The binder covers a surface of a transcriptional regulator from Actinomycetota where helices rich in charged residues meet strands and loops. It is an antibody Fv, numbered sequentially along each chain.

Target: MSTPLYQLKAEFFKTLGHPARIRVLELLSEREHAVAEMLPEVGIEPAHLSQQLAVLRRANLVVSRKEGSTVYYSLTSPQVAELLRVARGILSGVLAGQAELLADLRAGQSEPGTEGA

Starting binder: VH: EVQLVQSGAEVKKPGESLKISCKGSGYDFTHYWIGWVRQMPGKGLEWMGMILPQISQTYYSEKFKVQVTISADKSISTAYLQWSSLKASDTAMYYCARSNHRKSKALDYWGQGTLVTVSS VL: DIVMTQTPLSLSVTPGQPASISCRSSQSLVGLTGTNLLHWYLQKPGQSPQLLIYEASNRASGVPDRFSGSGSGTDFTLKISRVEAEDVGVYYCMQSLQTPVTFGQGTKVEIK

In silico complex, binder last:
Amino acid sequence: MSTPLYQLKAEFFKTLGHPARIRVLELLSEREHAVAEMLPEVGIEPAHLSQQLAVLRRANLVVSRKEGSTVYYSLTSPQVAELLRVARGILSGVLAGQAELLADLRAGQSEPGTEGA
Amino acid sequence: EVQLVQSGAEVKKPGESLKISCKGSGYDFTHYWIGWVRQMPGKGLEWMGMILPQISQTYYSEKFKVQVTISADKSISTAYLQWSSLKASDTAMYYCARSNHRKSKALDYWGQGTLVTVSS
Amino acid sequence: DIVMTQTPLSLSVTPGQPASISCRSSQSLVGLTGTNLLHWYLQKPGQSPQLLIYEASNRASGVPDRFSGSGSGTDFTLKISRVEAEDVGVYYCMQSLQTPVTFGQGTKVEIK
């Protein structure tokens, strides 16, 4: 039994579609982190961070290891970091275009040649 | 002390199979990626692929993904690089190396290398 | 694939003199949290490669302070302030930003 790939992609993006989970994945893109190191960067309650890590772990996007009493997390897929970098590039382009459009409108000049999105 | 100890040099003929090993010690083996790097005689370093033993997840360079199999046996802290049918062009030094998550995946410890010679 | 280009490919240095090796990448190596995912290795004759510098500028444990790394984005430099006999070998840069992991071609450093 095969599930259509576009449905699997949709579930994958739903898994990524939470600000706390995005921030966790960004932190882990370069290094493993202890839970205590992630807390101030993610800015949510410890129990909530634990729940978000569990979601990522069940999706096989992160793994954990224990060293003494400390639990560290790291990414299972380097491509997740690559995907987030592409997303940043897309958003940067969109935001730059909107800033240019707003500057043109403030100046009372003609609109840009292409419709702003 | 972190150590990666590789299996010994191999002399093989074209068409033969081969499995070389990399045993890690002195650290939590299953939780670090192990990469394989080829160095052809007189040439530079080429990354072949890597494995995370904890979950047996592998990634390959496109150049090597149909030519070799990377695997690991967690119970004995050992990673493997395997050919089903060797070619003379597989003659090279093969290194395993640990990817360190705390150093942005730098390869911080390397095995001593396994020289594979394939000749008729 | 990210192409890593080293210059020079060969360098002959009088003992005690400085050496400088350049590494350029085909795209930025800056990660999502601002770290440069660029590392330097030395392979001494007959030995395995060893990590010298990680994250562009951090010396690995046991690496003498005559080795330093600098640069950001696409342009990186490894410097040896005073080359010694034990520094002979081939130097490689490597990016860990994305798969496949790629190395520069290598820079052979010799004593003249």
């Amino acid at each position: 039994m095969s599930t259509p790939l576009y449905q699997l992609k949709a579930e994958f993006f739903k898994t990524l579609g939470h600000p706390a989970r995005i921030r966790v994945l960004e932190l882990l893109s370069e290094r493993e982190h202890a839970v205590a190191e992630m807390l101030p960067e993610v800015g949510i309650e410890p129990a909530h961070l634990s729940q978000q890590l569990a979601v990522l772990r069940r999706a096989n996007l992160v793994v954990s290891r224990k060293e003494g009493s400390t639990v560290y997390y790291s990414l299972t897929s380097p491509q997740v970091a690559e995907l987030l970098r592409v997303a940043r590039g897309i958003l940067s382009g969109v935001l730059a275009g909107q800033a240019e459009l707003l500057a043109d409108l403030r100046a009372g000049q003609s609109e840009p040649g292409t419709e702003g999105a | 002390e972190v150590q990666l100890v590789q299996s010994g040099a191999e002399v093989k003929k074209p068409g033969e199979s081969l499995k070389i090993s990399c045993k890690g010690s002195g650290y939590d083996f299953t939780h670090y990626w192990i990469g394989w790097v080829r160095q052809m005689p007189g040439k530079g370093l080429e990354w072949m692929g890597m494995i995370l033993p904890q979950i047996s997840q592998t990634y390959y360079s496109e150049k090597f993904k149909v030519q070799v199999t990377i695997s690991a046996d967690k119970s004995i802290s050992t990673a493997y690089l395997q050919w089903s049918s060797l070619k003379a062009s597989d003659t090279a030094m093969y290194y395993c190396a640990r990817s360190n998550h705390r150093k942005s995946k730098a390869l911080d410890y390397w095995g001593q290398g396994t020289l594979v010679t394939v000749s008729s | 694939d990210i192409v890593m280009t080293q210059t020079p490919l060969s360098l002959s240095v009088t003992p005690g003199q400085p050496a400088s090796i350049s590494c350029r990448s085909s795209q930025s190596l800056v990660g999502l949290t601002g770290t440069n995912l660029l590392h330097w290795y030395l392979q001494k004759p007959g030995q395995s490669p060893q990590l010298l510098i990680y994250e562009a500028s951090n010396r690995a444990s046991g690496v003498p302070d005559r080795f330093s790394g600098s640069g950001s984005g696409t342009d990186f430099t490894l410097k040896i302030s005073r080359v010694e006999a034990e520094d002979v070998g081939v130097y490689y840069c490597m990016q860990s930003l994305q798969t496949p992991v790629t190395f520069g071609q290598g820079t052979k450093v010799e004593i003249k």

Binder residues carry VH or VL, and unprefixed residues are the target's. VL lies against the helices around E30, E82 and R85, while VH reaches E32, V63 and the stretch from T76 to Q79. All structures and binding outcomes here are computed predictions, not measurements. Each variant is compared with its parent, the best design so far.

## Variant 1

Does VH Q54K/VH K105D/VL Q98K push affinity up or down?

Prediction: Sharply down. In the parent, VH Q54 and VH K105 hydrogen-bond to the backbones of S64 and S29, and VL Q98 rests against E82. The variant cannot be placed reliably, so no single charge change can be blamed.

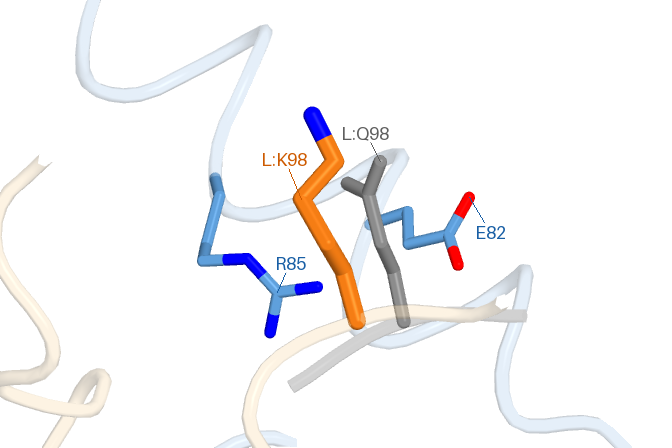
VL Q98K near E82 and R85, with the old side chain gray, the new one orange and target residues blue. These views use one predicted model apiece and draw its polar contacts as dashes; some don't hold up in repeat predictions, and the text doesn't count them.

## Variant 2

Would VH D28N/VL L37I bind more weakly than the parent, or more strongly?

Prediction: More weakly, most likely. The parent's VH D28 only grazes K66, while VL L37 leans on E30. Both substitutions look conservative, and an uncertain binding position leaves the decline unexplained.

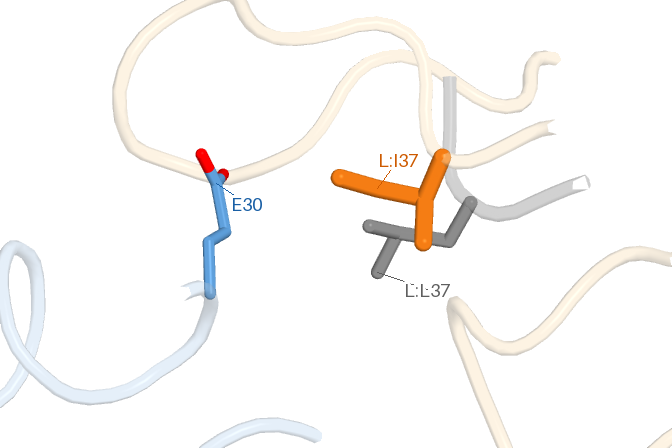
VL L37I beside E30.

## Variant 3

Is binding increased, decreased or unchanged by VH M50D/VL L97I?

Prediction: Greatly decreased. Beforehand, VH M50 contacts P78 and VL L97 contacts R85. Burying a carboxylate beside proline's nonpolar ring could be costly, though there is no dependable structure to check.

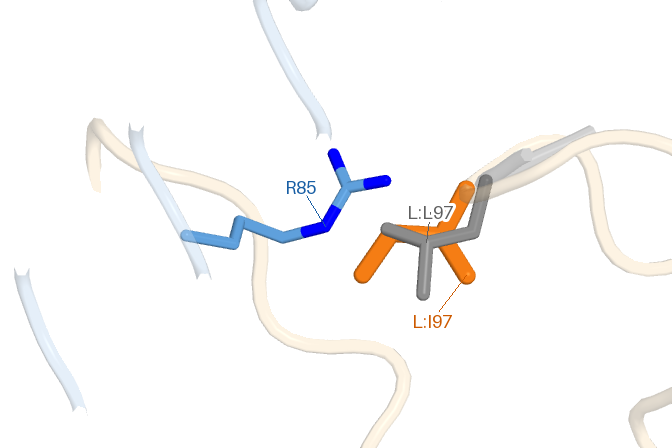
VL L97I beside R85.

## Variant 4

Is VH Y32R a stronger binder?

Prediction: Yes, much stronger, and it becomes the parent. The tyrosine only brushes R65, whereas arginine forms a salt bridge with E67. That attraction plausibly outweighs the like charge of nearby R65. VH Y59 also shifts its hydrogen bond from S77 to the T76 backbone.

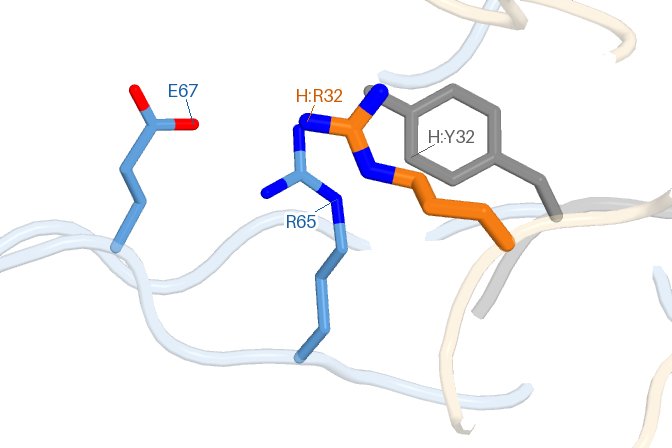
VH Y32R with R65 and E67.

## Variant 5

Which way does VL L97V move affinity?

Prediction: Neither way, it seems, so the parent stays. The shorter valine keeps little of leucine's contact with R85, and VL T35 and VL E55 lose polar links to R31. These contacts appear dispensable here.

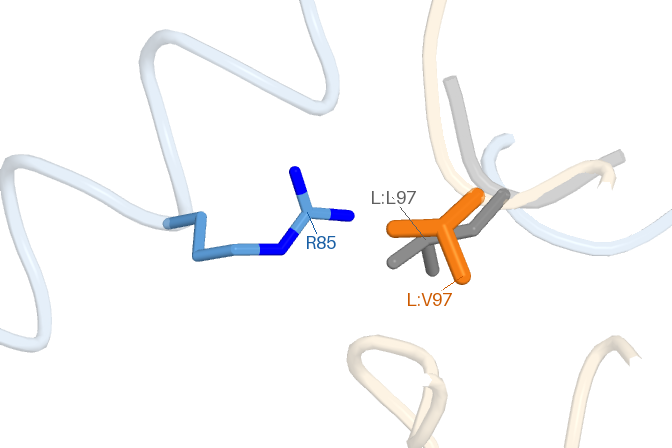
VL L97V beside R85.

## Variant 6

Would VH K105H/VL T33N be weaker or stronger?

Prediction: Stronger, most likely, and both substitutions carry forward. VL N33 gives up threonine's side-chain hydrogen bond to E30 but bonds to R23 and the E26 backbone, as suits an amide that both donates and accepts. VH position 105 stays peripheral. The asparagine is the likelier contributor, although it is not tested alone.

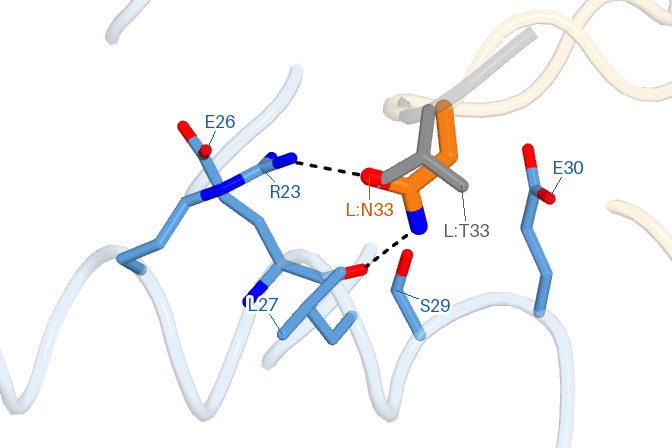
VL T33N among R23, E26, L27 and E30.

## Variant 7

Does VL L32V/T99H increase binding, decrease it or leave it unchanged?

Prediction: A large decrease. VL V32 loses leucine's contacts with L84, R85 and R88. VL H99 still meets P78 but lacks threonine's hydrogen bonds to E82. Either change could loosen the hold on this helix.

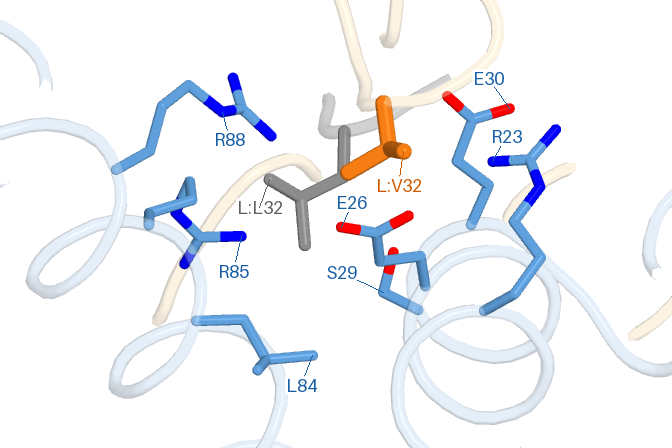
VL L32V with E26, E30, L84, R85 and R88.

## Variant 8

Does VH H31N/VH Q57N/VL Q98S make a stronger binder?

Prediction: Yes, and this is the new parent. VH N57 hydrogen-bonds to the T76 backbone, which the previous parent's glutamine only skims. VH N31 and VL S98 preserve contact with R65 and E82, respectively. VH W33 gains contact with P78, while VH Q54 loses its bond to S64. Smaller polar residues may fit better, but the credit cannot be divided.

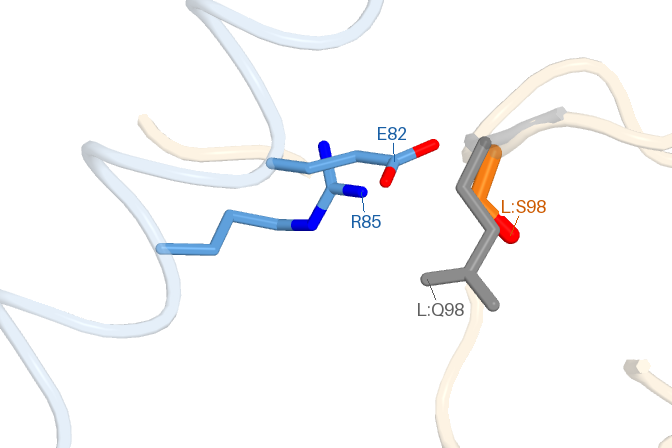
VL Q98S near E82 and R85.

## Variant 9

Do you expect affinity to go up or down with VH L52M/VH I55Y/VL L97E?

Prediction: Down. VL E97 adds a salt bridge to R85, but VH Y55 lacks isoleucine's contact with T76, and VH M52 loses a faint touch on V63. Neighboring VH contacts with V63, R65 and S77 also disappear. Together these losses may outweigh the new charge pair.

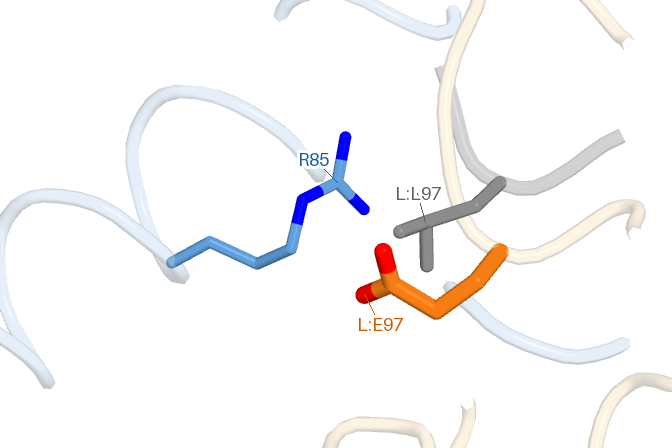
VL L97E beside R85.

## Variant 10

Would VL N33H/L37H/S98D bind more loosely or more tightly?

Prediction: Far more loosely, most likely. The parent's residues here engage R23, E26, L27, E30 and E82. Histidine rings might crowd E30, and aspartate might repel E82, but the variant's placement is too uncertain to tell.

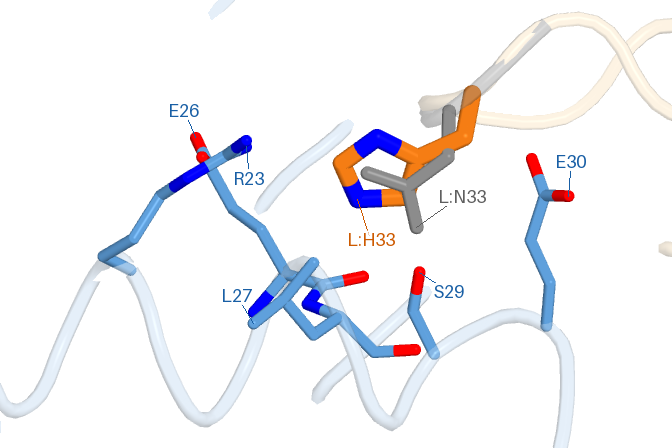
VL N33H among R23, E26, L27 and E30.

## Variant 11

How would you classify binding after VL N33T/T99S: increased, decreased or unchanged?

Prediction: Decreased. Restoring VL T33 trades the bonds to R23 and the E26 backbone for a side-chain bond to E30. VL S99 keeps its backbone bond to E82 but loses the side-chain bond and the P78 contact, perhaps for want of threonine's methyl group.

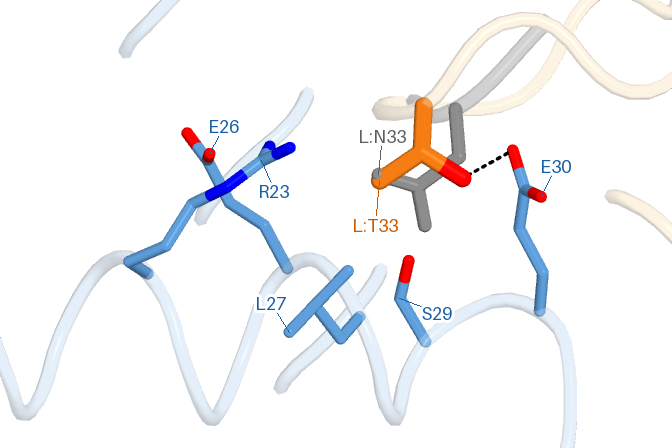
VL N33T among R23, E26, L27 and E30.

## Variant 12

Is VH M50K/R102Y a stronger binder?

Prediction: No, far weaker. The parent's VH R102 bonds to the E32 backbone, lies against Y72 and pairs with E37. Tyrosine cannot supply that salt bridge, and VH K50 would bring charge toward P78. Both explanations are tentative, since no reliable complex emerges.

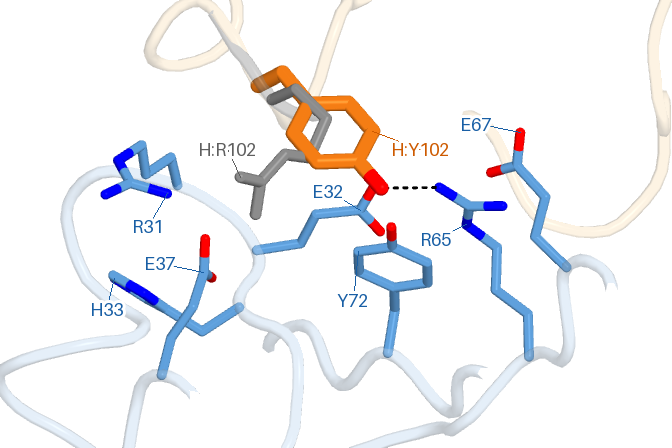
VH R102Y with E32, E37 and Y72.

## Variant 13

Does VH R102K/VL T35N/VL L97P send affinity up or down?

Prediction: Steeply down. VH K102 pairs with E67 instead of E37 and drops the E32 backbone bond. VL P97 loses the hold on R85, and backbone bonds from VL G34 and VL position 35 to E30, and from VL T99 to E82, vanish. Altered loop shapes may be responsible, and new links to E30 and R31 do not appear to compensate.

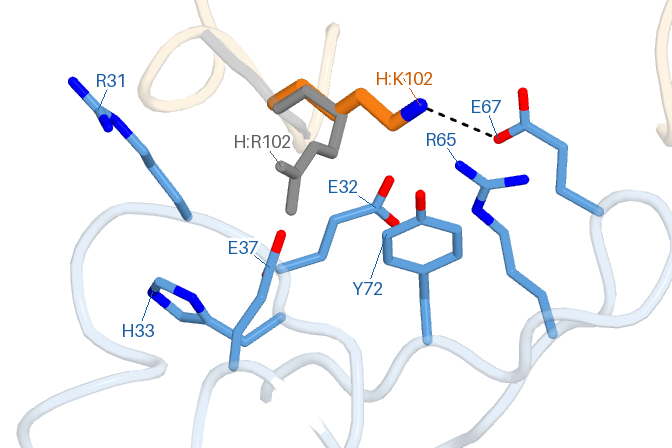
VH R102K with E32, E37, E67 and Y72.

## Variant 14

Would VH M50I/VL T35Q/VL L97I be weaker or stronger than the parent?

Prediction: Much weaker, most likely. VL I97 retains the R85 contacts, but VH I50 leaves P78 and VL Q35 loses threonine's bonds to E30. Nearby bonds to R23 and R88 also go, so suspicion falls mainly on VH M50I and VL T35Q.

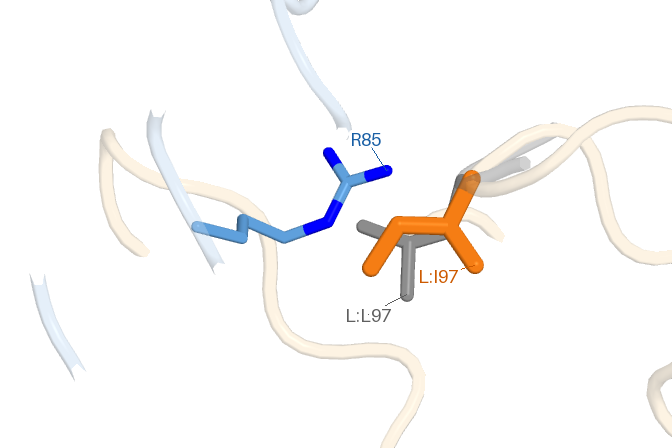
VL L97I beside R85.

## Variant 15

Does VH N31S/VH R102F/VL L32T raise binding, lower it or leave it alone?

Prediction: It lowers it greatly. In the parent, VH N31 meets R65, VH R102 pairs with E37, and VL L32 nestles against L84, R85 and R88. Losing arginine's charge or leucine's nonpolar bulk could matter, but the new contacts cannot be established.

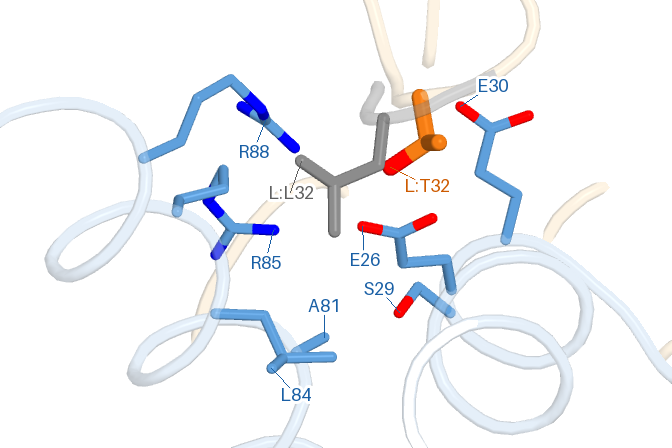
VL L32T with E30, L84, R85 and R88.

## Variant 16

Does VL G31P/L97F bind more strongly?

Prediction: No, far more weakly. VL G31 sits at the edge of E30, and VL L97 against R85. Proline may restrict the loop and phenylalanine may be too bulky, although no trustworthy structure supports either idea.

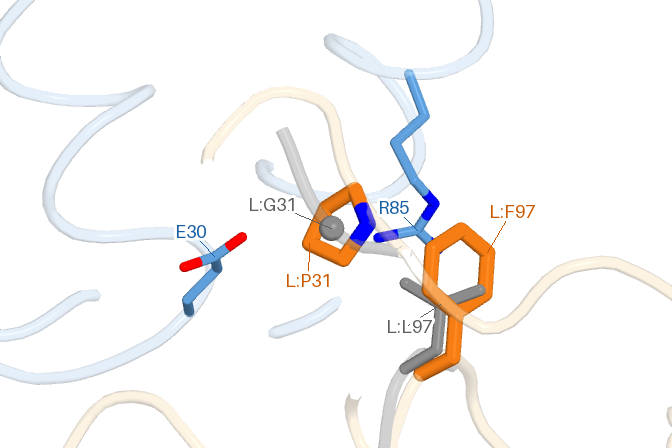
VL G31P/L97F laid onto the parent's pose, near E30 and R85.

## Variant 17

Is affinity pushed up or down by VH Q54V/VH S104H/VL S98E?

Prediction: Far down. VH H104 replaces serine's bond to the E30 backbone with one to its side chain and reaches R31, while VL E98 gains a salt bridge to R85. However, VH V54 scarcely reaches V63, VL N33 loses R23 and L27, and VL G34 loses E30. The additions seem not to repay that disruption.

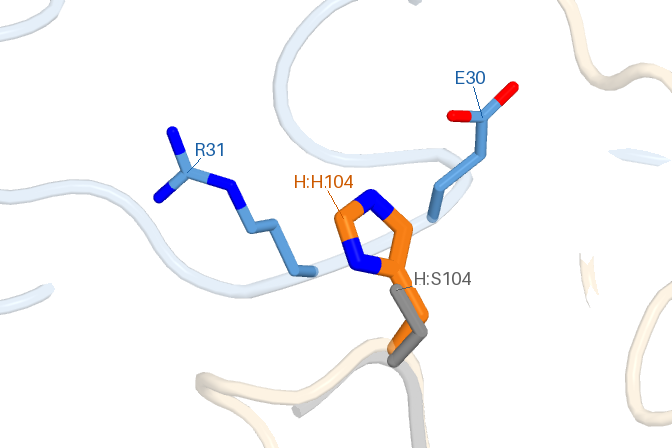
VH S104H beside E30 and R31.

## The resulting design

The best design is variant 8, which carries VH H31N/Y32R/Q57N/K105H and VL T33N/Q98S. It has a confidently modelled interface and is predicted to bind far better than the start.

Final binder: VH: EVQLVQSGAEVKKPGESLKISCKGSGYDFTNRWIGWVRQMPGKGLEWMGMILPQISNTYYSEKFKVQVTISADKSISTAYLQWSSLKASDTAMYYCARSNHRKSHALDYWGQGTLVTVSS VL: DIVMTQTPLSLSVTPGQPASISCRSSQSLVGLNGTNLLHWYLQKPGQSPQLLIYEASNRASGVPDRFSGSGSGTDFTLKISRVEAEDVGVYYCMQSLSTPVTFGQGTKVEIK

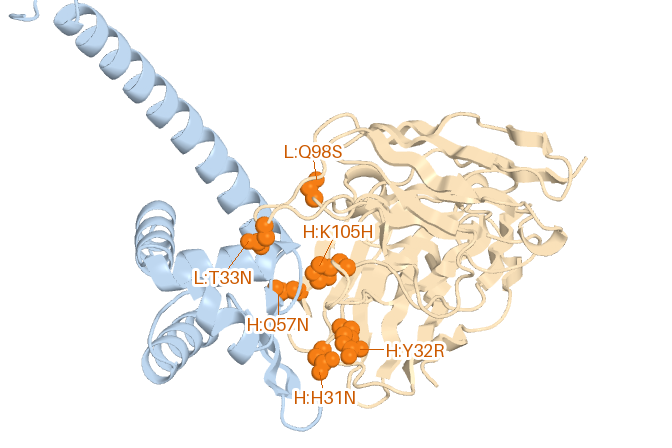
The final complex, with the target pale blue, the binder pale orange and side chains that differ from the start as orange spheres.

## What this target wants

The predictions favor arginine at VH 32, the only improvement traced to a single substitution. Its initial salt bridge to E67 is absent from the final model, where it lies against R65, so the mechanism remains uncertain.

Most other preferences are inferred from combined changes. Around E30, they point to compact hydrogen-bonding residues, VL N33 and VL T35, with nonpolar VL L32 reaching L84, R85 and R88. Around T76, P78 and E82, they favor a short amide at VH 57, methionine at VH 50, and threonine at VL 99 beside a neutral VL S98. VH I55 covers V63 and T76, and VH R102 offers both charge for E37 and a hydrogen bond for the E32 backbone. VH W33, VH Y59 and VH H101 also carry contacts but are never varied.

The predictions discourage charge at VH 50 or VL 98, shorter side chains at VL 32, replacement of VH R102 and proline at VL 31 or VL 97, although the latter position tolerates valine. An extra salt bridge to R85 is not favored when established contacts are lost along with it.